# Antibody Fv variants against a Chromatiaceae STAS domain protein

The target is a putative NTP binding protein (contains STAS domain) from Chromatiaceae.

Target sequence (residues unprefixed): MSAGKKKSAQNSVLTLGGELTIYTVTETLSRLRAYLKEHDSCELDLAGVTEIDSAGLQLLLWTRRTAAEQGARFHLAARSDAVAEVLAILQLEPVFDDGSATRAVEDPA

Starting Fv (heavy H: and light L:, each numbered sequentially): VH: QVQLQQSGPRLVRPSQTLSLTCAISGDSISNTPSTWSWIRQSPSRGLEWLGRTYDVFLWVNDYAVSVKSRITVNPDTSRNQFTLQLNSVTPEDTALYYCARTYYDELSNSREGFGYWGQGTLVTVSS VL: QSALTQPASVSGSPGQSITISCTGTSSTNLNRGIVNWYQQHPDKAPKVLLYEVSKRPSGVSSRFSGSKSGNTASLTISGLQAEDQADYHCSSPANNFEVVFGGGTKLTVL

Here is the predicted structure of the unmutated complex.
């Protein structure tokens, strides 16, 4: 098995489903960290998320911040009604609807 | 104004544990945009980031691979401080140790780097 | 050995411009444009000069500018002054959520 220098020229979407809550936060964090290490961009599909609490929301914010700190793009490709409701109530839709808010720093030139 | 005040012993014997404390004022250790790091400096290796801790509803730690087997960075929310523990030290761990803060502003997408540093603690590892 | 390579020293005369390079390896994310620069005078903690390649914090002179091309970032100091004599460090994220510093560059003002 060769550990090649590149994993993929195209990033795959990470799909999370079920509960995104305090009860799943450790497992979810582990999946997100593994994903971020292997991909040049972060694209999440949350259409299958049935429940989200403040811990789950903090993990989404952490993911966006961590991608930005590494110069990677962040995109929330899909969201369930549960996720959409929480983002709307907290007025965080602009944070997650505009990928340019986490855009990688580029050289001026 | 954020200030970081370091304390801890300056002489540690080989094979023992190096322990340092960084007390925070002007910010909370649990402030979600803030990340709390330890960095050391020696003439031969320059600046070395060692690790960090931060709160995202659970405490997260990241450690440099070079020290990962020996390092622990612990928050202490009741005292608004964080500690470095480095086990099994050798003379190669002799360095000037700093704590430092990075801050990420969600709205401006601003990533300031290490904007605030402690005063530094020179730790010598020697018999 | 650091994953960010800087020259060990550079020198210049007052009024001149100098450039300090910082070159990453495949294990760093410098090519994604995340580079910070720090100035450190003797017996002082480092101070951020530039972040995100070229952004200056409040209070940092416009004589300090930054750029990046591919995997190499550059700090340029124009109108060199005696107080610019210091050590300069670059930093960037690396794999496994680490932060890497360059080896540092000692600037001597002649």
């Amino acid at each position: 098995m060769s550990a090649g220098k590149k994993k993929s020229a195209q990033n795959s979407v990470l799909t999370l489903g079920g509960e995104l809550t305090i009860y799943t936060v450790t497992e979810t964090l582990s999946r997100l960290r593994a994903y971020l290490k292997e991909h040049d961009s972060c694209e999440l599909d949350l259409a299958g998320v049935t429940e989200i609490d403040s811990a789950g929301l903090q993990l989404l914010l952490w993911t966006r911040r961590t991608a930005a700190e590494q110069g990677a793009r962040f995109h929330l490709a899909a969201r369930s009604d549960a996720v959409a409701e929480v983002l709307a109530i907290l007025q965080l839709e602009p944070v997650f609807d505009d990928g340019s808010a986490t855009r990688a720093v580029e050289d001026p030139a | 104004q954020v200030q970081l005040q370091q304390s801890g012993p300056r002489l540690v014997r080989p094979s023992q544990t190096l322990s340092l404390t960084c007390a925070i004022s002007g910010d909370s250790i649990s402030n979600t945009p803030s990340t709390w790091s330890w960095i050391r400096q020696s003439p031969s290796r320059g600046l070395e980031w060692l690790g960090r801790t931060y709160d995202v509803f659970l405490w997260v730690n990241d450690y440099a691979v070079s020290v990962k087997s020996r390092i622990t960075v612990n928050p202490d929310t009741s005292r608004n401080q964080f500690t470095l523990q480095l086990n099994s030290v050798t003379p190669e761990d002799t360095a000037l140790y700093y704590c430092a803060r990075t801050y990420y502003d969600e709205l401006s997408n601003s990533r300031e780097g290490f904007g605030y540093w402690g005063q530094g603690t020179l730790v010598t590892v020697s018999s | 050995q650091s994953a960010l390579t800087q020259p060990a020293s550079v020198s210049g005369s007052p009024g001149q411009s100098i450039t300090i390079s910082c070159t990453g390896t495949s294990s760093t994310n410098l090519n994604r444009g995340i580079v910070n620069w720090y100035q450190q005078h003797p017996d002082k903690a480092p101070k951020v000069l530039l972040y995100e390649v070229s952004k200056r914090p409040s209070g940092v002179s416009s004589r300090f500018s930054g750029s990046k091309s591919g995997n190499t970032a550059s700090l340029t100091i124009s109108g060199l002054q005696a107080e610019d004599q210091a050590d300069y460090h670059c930093s960037s994220p690396a794999n496994n959520f680490e932060v890497v510093f360059g080896g540092g560059t000692k600037l001597t003002v002649l």

Every structure and outcome here is predicted, and none comes from measurement.

## Trial 1: H:Phe57Tyr

H:Phe57Tyr is predicted to bind about as strongly as the starting design, which remains the current lead. In CDR-H2, phenylalanine rests against the target's Ile22, Ala55 and Gln58. Tyrosine trades Ile22 for a hydrogen bond to Ser54, apparently an even exchange.

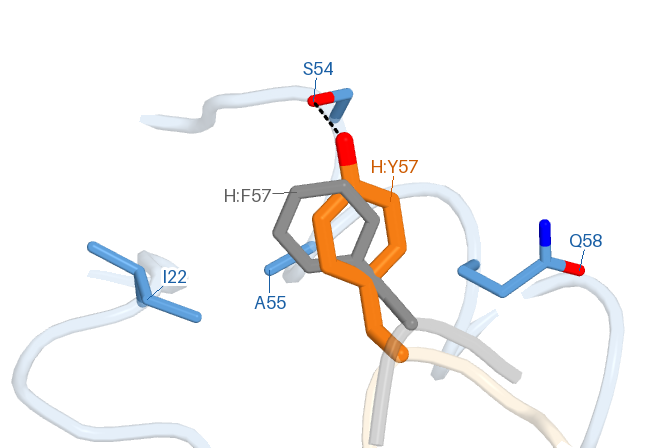
H:Phe57Tyr, old side chain gray and new orange, with target Ile22, Ser54, Ala55 and Gln58 in blue. Throughout, dashed lines are the polar contacts of just the one model drawn; a bond that most other predictions lack is treated as absent in the text.

## Trial 2: L:Ala94Thr

Predicted verdict for L:Ala94Thr: an improved binder, which becomes the current lead. The CDR-L3 alanine has no lasting contact, while threonine grazes Gln70. L:Ile34 gains Glu69, but H:Tyr104 loses Ala68 and L:Phe97 loses Gln70. These mixed changes do not clearly explain the gain.

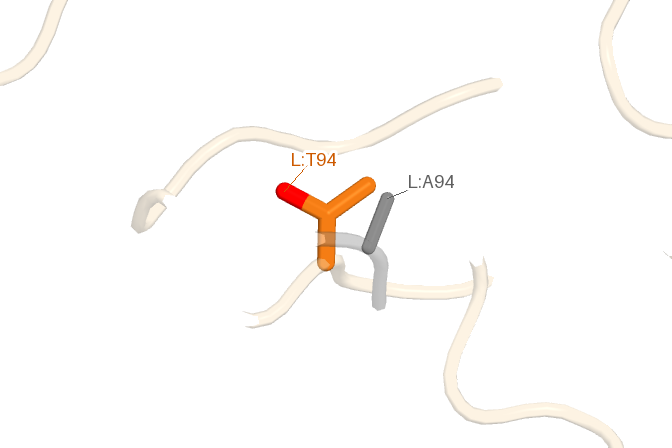
L:Ala94Thr, with no target residue near enough to draw.

## Trial 3: L:Phe97Ile

L:Phe97Ile versus the current lead: predicted binding is far weaker. The CDR-L3 ring lies against the helical residues Arg33, Leu36, Lys37 and Thr66. Isoleucine reaches Trp62 but gives up Leu36 and Lys37, while H:Leu58 loses Leu29 and L:Ile34 loses Glu69. A smaller, branched side chain probably cannot span this patch.

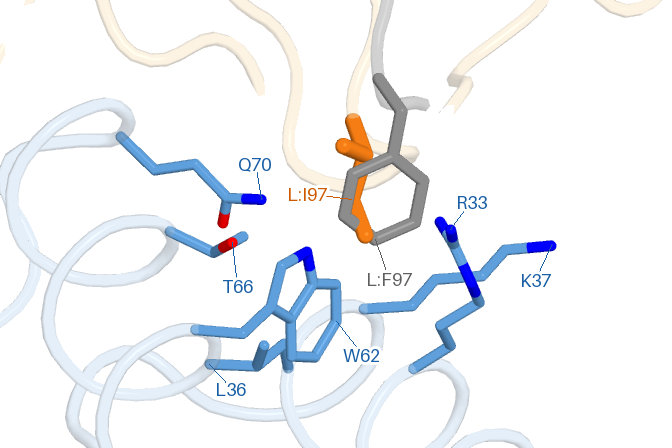
L:Phe97Ile with target Arg33, Leu36, Lys37, Trp62 and Thr66.

## Trial 4: L:Arg32Leu

The modeled complex suggests that L:Arg32Leu loosens binding relative to the current lead. This CDR-L1 arginine forms a salt bridge with Asp40, hydrogen-bonds to the Gln70 backbone and leans on Gly71. Leucine keeps none of these, consistent with a site that needs a positive hydrogen-bond donor.

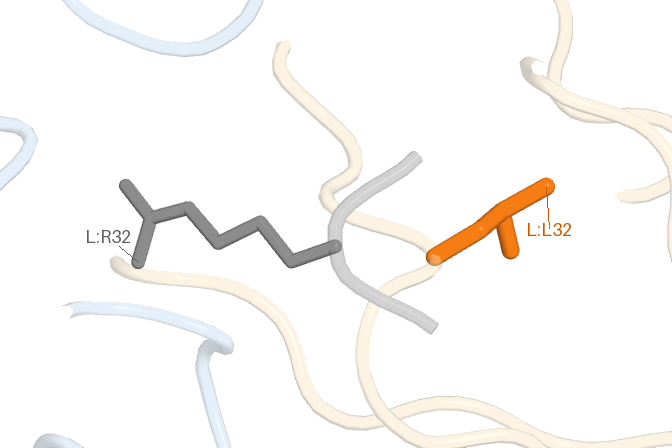
L:Arg32Leu, old binder overlaid on the new pose, with no target residue in drawing range.

## Trial 5: H:Phe57Val

H:Phe57Val is predicted to bind more strongly than the current lead and is carried forward. Valine retains Ala55 and Gln58 and exchanges the ring's present Ser54 contact for Val25. A compact hydrophobic group may fit these helical residues better, enough to outweigh the hydrogen bonds lost from H:Thr32 to Arg65 and from H:Tyr54 to Trp62.

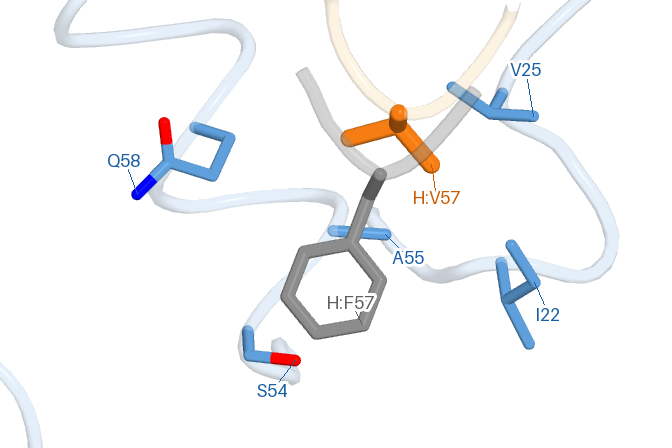
H:Phe57Val with target Val25, Ser54, Ala55 and Gln58.

## Trial 6: H:Val57Leu + H:Tyr104Gln + L:Ser54Lys + L:Asn96Leu

Predicted verdict for this combination: a severely impaired binder. In the current lead, H:Val57 meets Val25, Ala55 and Gln58, while H:Tyr104 in CDR-H3 hydrogen-bonds to Arg64 and lies along Arg65. The light-chain positions contribute little contact. The variant cannot be placed reliably on the target, so its contacts offer no explanation.

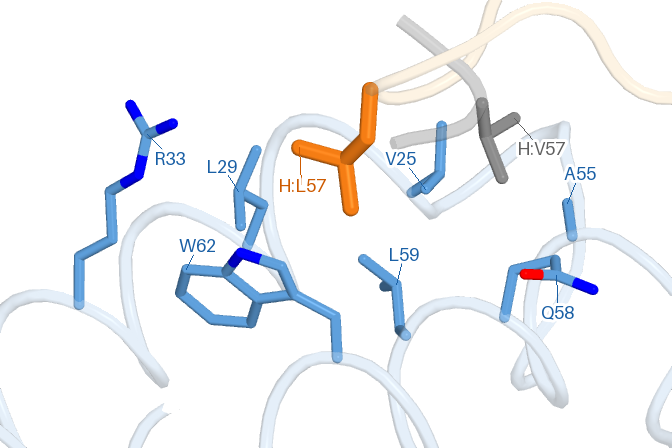
H:Val57Leu with target Val25, Leu29, Ala55, Gln58 and Trp62.

## Trial 7: H:Leu107Ser

H:Leu107Ser versus the current lead: predicted binding is weaker. Neither residue at this CDR-H3 position holds a contact with the target, so the interface does not account for the loss. An effect on loop shape is possible.

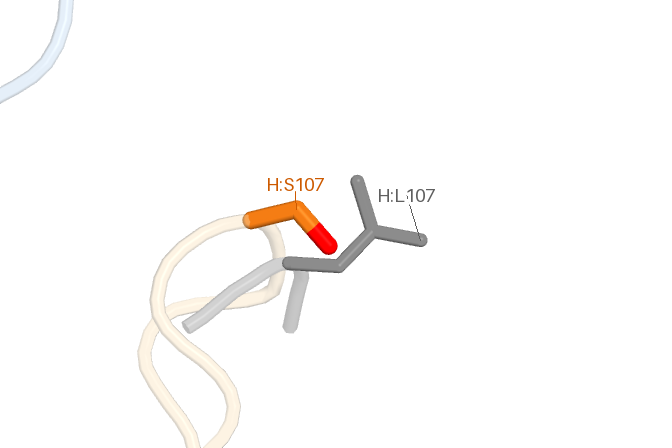
H:Leu107Ser, with no target residue near enough to draw.

## Trial 8: L:Ser26Thr + L:Glu52Asp + L:Thr94Leu + L:Asn96Asp

The model suggests that these substitutions greatly loosen binding, and the Fv docks differently. Faint contacts from L:Glu52 to Arg103, L:Thr94 to Gln70 and L:Asn96 to Lys37 vanish, while L:Thr26 stays off the interface. L:Asp96 lands near Glu51, where like charges may repel, though no single substitution can be blamed.

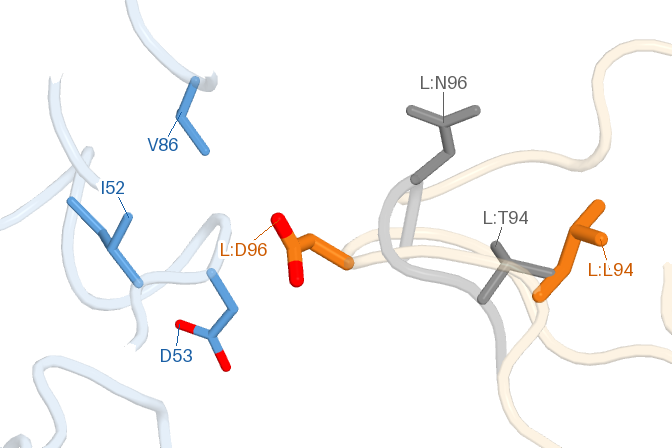
L:Asn96Asp and L:Thr94Leu, old binder overlaid on the new pose, with target Ile52, Asp53 and Val86.

## Trial 9: H:Tyr54Gln + H:Gly113Leu + L:Ile34Arg + L:Asn96Thr

This variant is predicted to bind about as strongly as the current lead and is not kept. As the Fv shifts, H:Gln54 gives up tyrosine's hydrogen bond to Arg33 and only skims Trp62 and Arg65. L:Arg34 retains Gly71 and bonds to the Ala68 backbone, while H:Leu113 and L:Thr96 have no stable partners. New hydrogen bonds, including H:Thr32 to Gln58, may offset the losses.

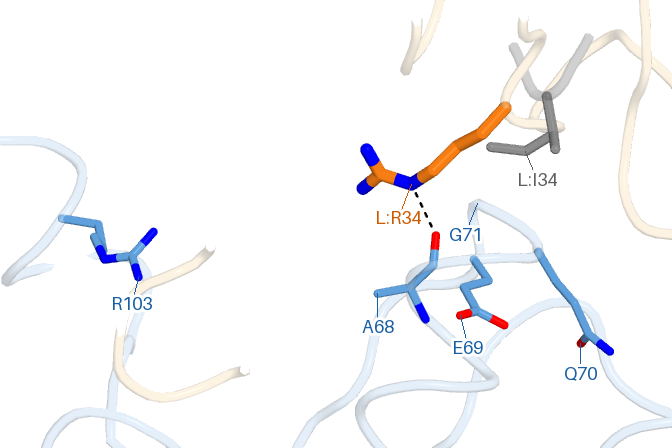
L:Ile34Arg with target Ala68, Glu69, Gln70 and Gly71.

## Trial 10: L:Asn96Arg

Predicted verdict for L:Asn96Arg: a much poorer binder than the current lead. The CDR-L3 asparagine only brushes Lys37, and arginine finds no lasting partner. The Fv moves, and H:Glu106 loses a salt bridge to Arg65. A long cation may be unwelcome beside Lys37.

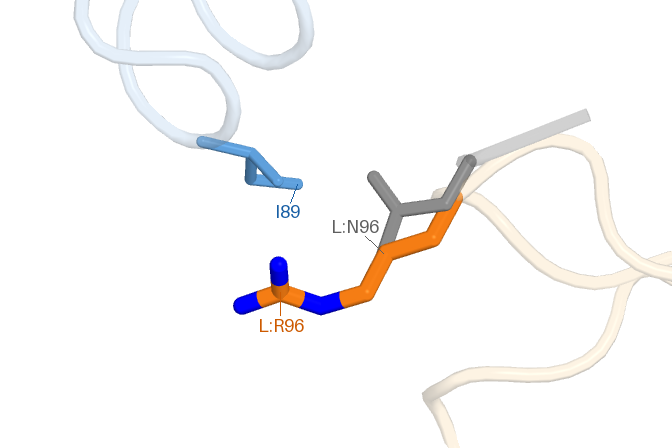
L:Asn96Arg, old binder overlaid on the new pose, with target Ile89.

## Trial 11: H:Tyr54Arg + H:Ser108Arg + L:Asn29Asp + L:Phe97Ser

This set versus the current lead: predicted binding is far weaker. H:Arg54 replaces a hydrogen bond to Arg33 with a salt bridge to Glu69, but H:Arg108 loses a backbone bond to Arg103 and L:Asp29 leaves Gln70. L:Ser97 abandons the ring's whole patch and merely grazes Gln70. That loss echoes trial 3, although it is not isolated here.

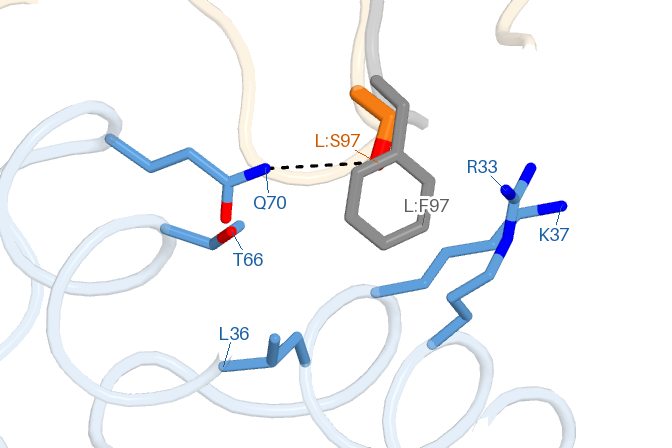
L:Phe97Ser with target Arg33, Leu36, Lys37, Thr66 and Gln70.

## Trial 12: H:Pro33Ala + H:Asp55Tyr + H:Leu107Ser + L:Phe97Tyr

The modeled complex suggests that this combination tightens binding, and all four substitutions enter the current lead. L:Tyr97 covers less of the patch than phenylalanine but stays against Arg33 and hydrogen-bonds to its backbone. H:Ala33 in CDR-H1 now brushes Arg65, while H:Tyr55 and H:Ser107 remain unengaged. The bonds from H:Thr32 to Arg65 and H:Tyr54 to Trp62 return. Credit belongs to the set, especially as H:Leu107Ser alone is unfavorable.

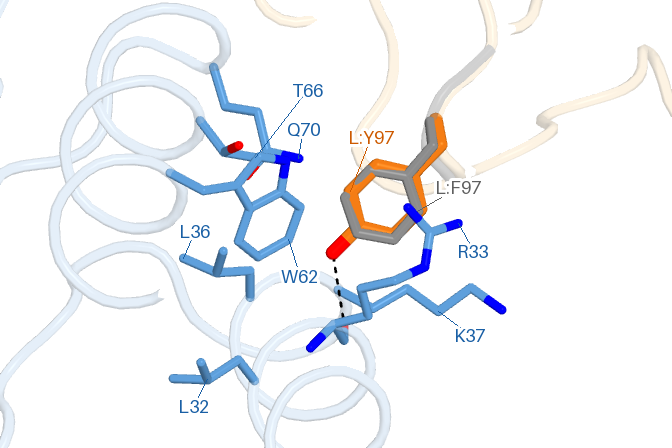
L:Phe97Tyr with target Arg33, Leu36, Lys37, Trp62 and Thr66.

## Trial 13: L:Asn29Gln + L:Ile34Gln + L:Asn95Tyr + L:Asn96Phe

This variant is predicted to bind far less strongly than the current lead. In CDR-L1, L:Gln29 loses Gln70, and L:Gln34 keeps Glu69 but drops Gln70 and Gly71. In CDR-L3, L:Tyr95 swaps Lys37 for Lys6 and Gln70, while L:Phe96 meets Ala3 and Lys37. The added bulk may drive the accompanying displacement, in which L:Arg32 loses its bonds to Asp40 and Gln70.

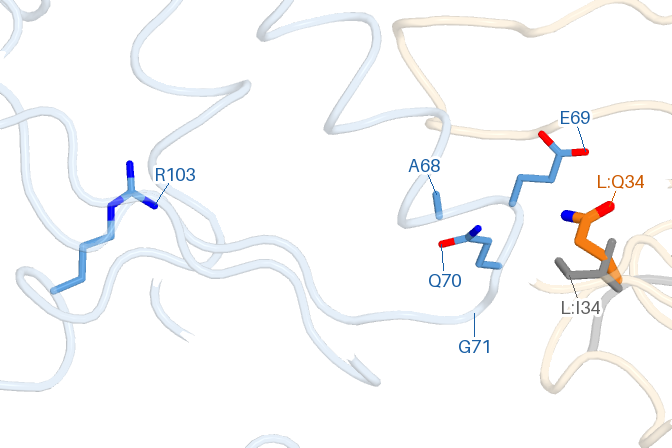
L:Ile34Gln with target Ala68, Glu69, Gln70 and Gly71.

## Trial 14: H:Asn109Pro + H:Arg111Thr + L:Arg32Lys + L:Tyr97Glu

Predicted verdict for this set: a greatly impaired binder, shifted on the target. In CDR-H3, H:Pro109 loses the hydrogen bond to Arg64, and H:Thr111 reduces the Glu69 salt bridge to a hydrogen bond. L:Lys32 still pairs with Asp40 and L:Glu97 still touches Arg33, but the bonds to the Gln70 and Arg33 backbones disappear. These polar losses plausibly add up.

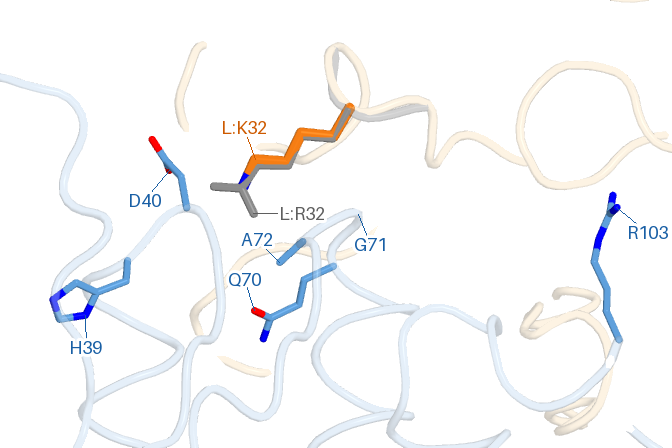
L:Arg32Lys with target His39, Asp40, Gln70 and Gly71.

## Trial 15: L:Asn96Ser

L:Asn96Ser versus the current lead: predicted binding is about the same, so asparagine stays. Both residues just reach Lys37, suggesting that a small, neutral polar side chain suffices here.

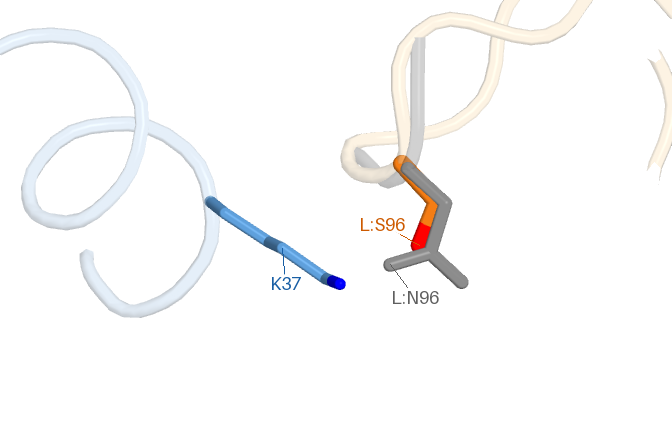
L:Asn96Ser with target Lys37.

## H:Pro33Ala + H:Asp55Tyr + H:Phe57Val + H:Leu107Ser + L:Ala94Thr + L:Phe97Tyr

The best design overall combines trials 2, 5 and 12. It is predicted to bind far better than the start, and its interface is modeled with confidence.

Final sequence: VH: QVQLQQSGPRLVRPSQTLSLTCAISGDSISNTASTWSWIRQSPSRGLEWLGRTYYVVLWVNDYAVSVKSRITVNPDTSRNQFTLQLNSVTPEDTALYYCARTYYDESSNSREGFGYWGQGTLVTVSS VL: QSALTQPASVSGSPGQSITISCTGTSSTNLNRGIVNWYQQHPDKAPKVLLYEVSKRPSGVSSRFSGSKSGNTASLTISGLQAEDQADYHCSSPTNNYEVVFGGGTKLTVL

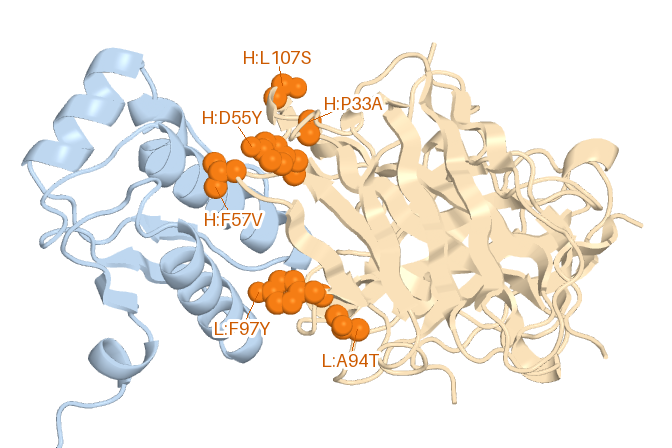
The final complex, target pale blue and binder pale orange, with side chains that differ from the start as orange spheres.

The predictions favor a hydrophobic CDR-H2 against the target's helices: H:Val56 on Trp62, H:Leu58 on Val25 and Leu29, and compact H:Val57, rather than an aromatic ring, among Val25, Ala55 and Gln58. Beside Arg33, they do favor a ring, either L:Phe97 or L:Tyr97.

Complementary charges surround these contacts in the model. L:Arg32 pairs with Asp40, H:Asp62 with Arg33 and H:Arg111 with Glu69, though only the first is tested alone. H:Tyr104 and H:Asn109 supply hydrogen bonds to Arg64, and L:Ile34 covers Glu69 to Gly71.

The clearest changes to avoid are removing the ring of L:Phe97, making L:Arg32 hydrophobic and replacing L:Asn96 with arginine. At that edge position, the predictions favor a small, uncharged polar residue.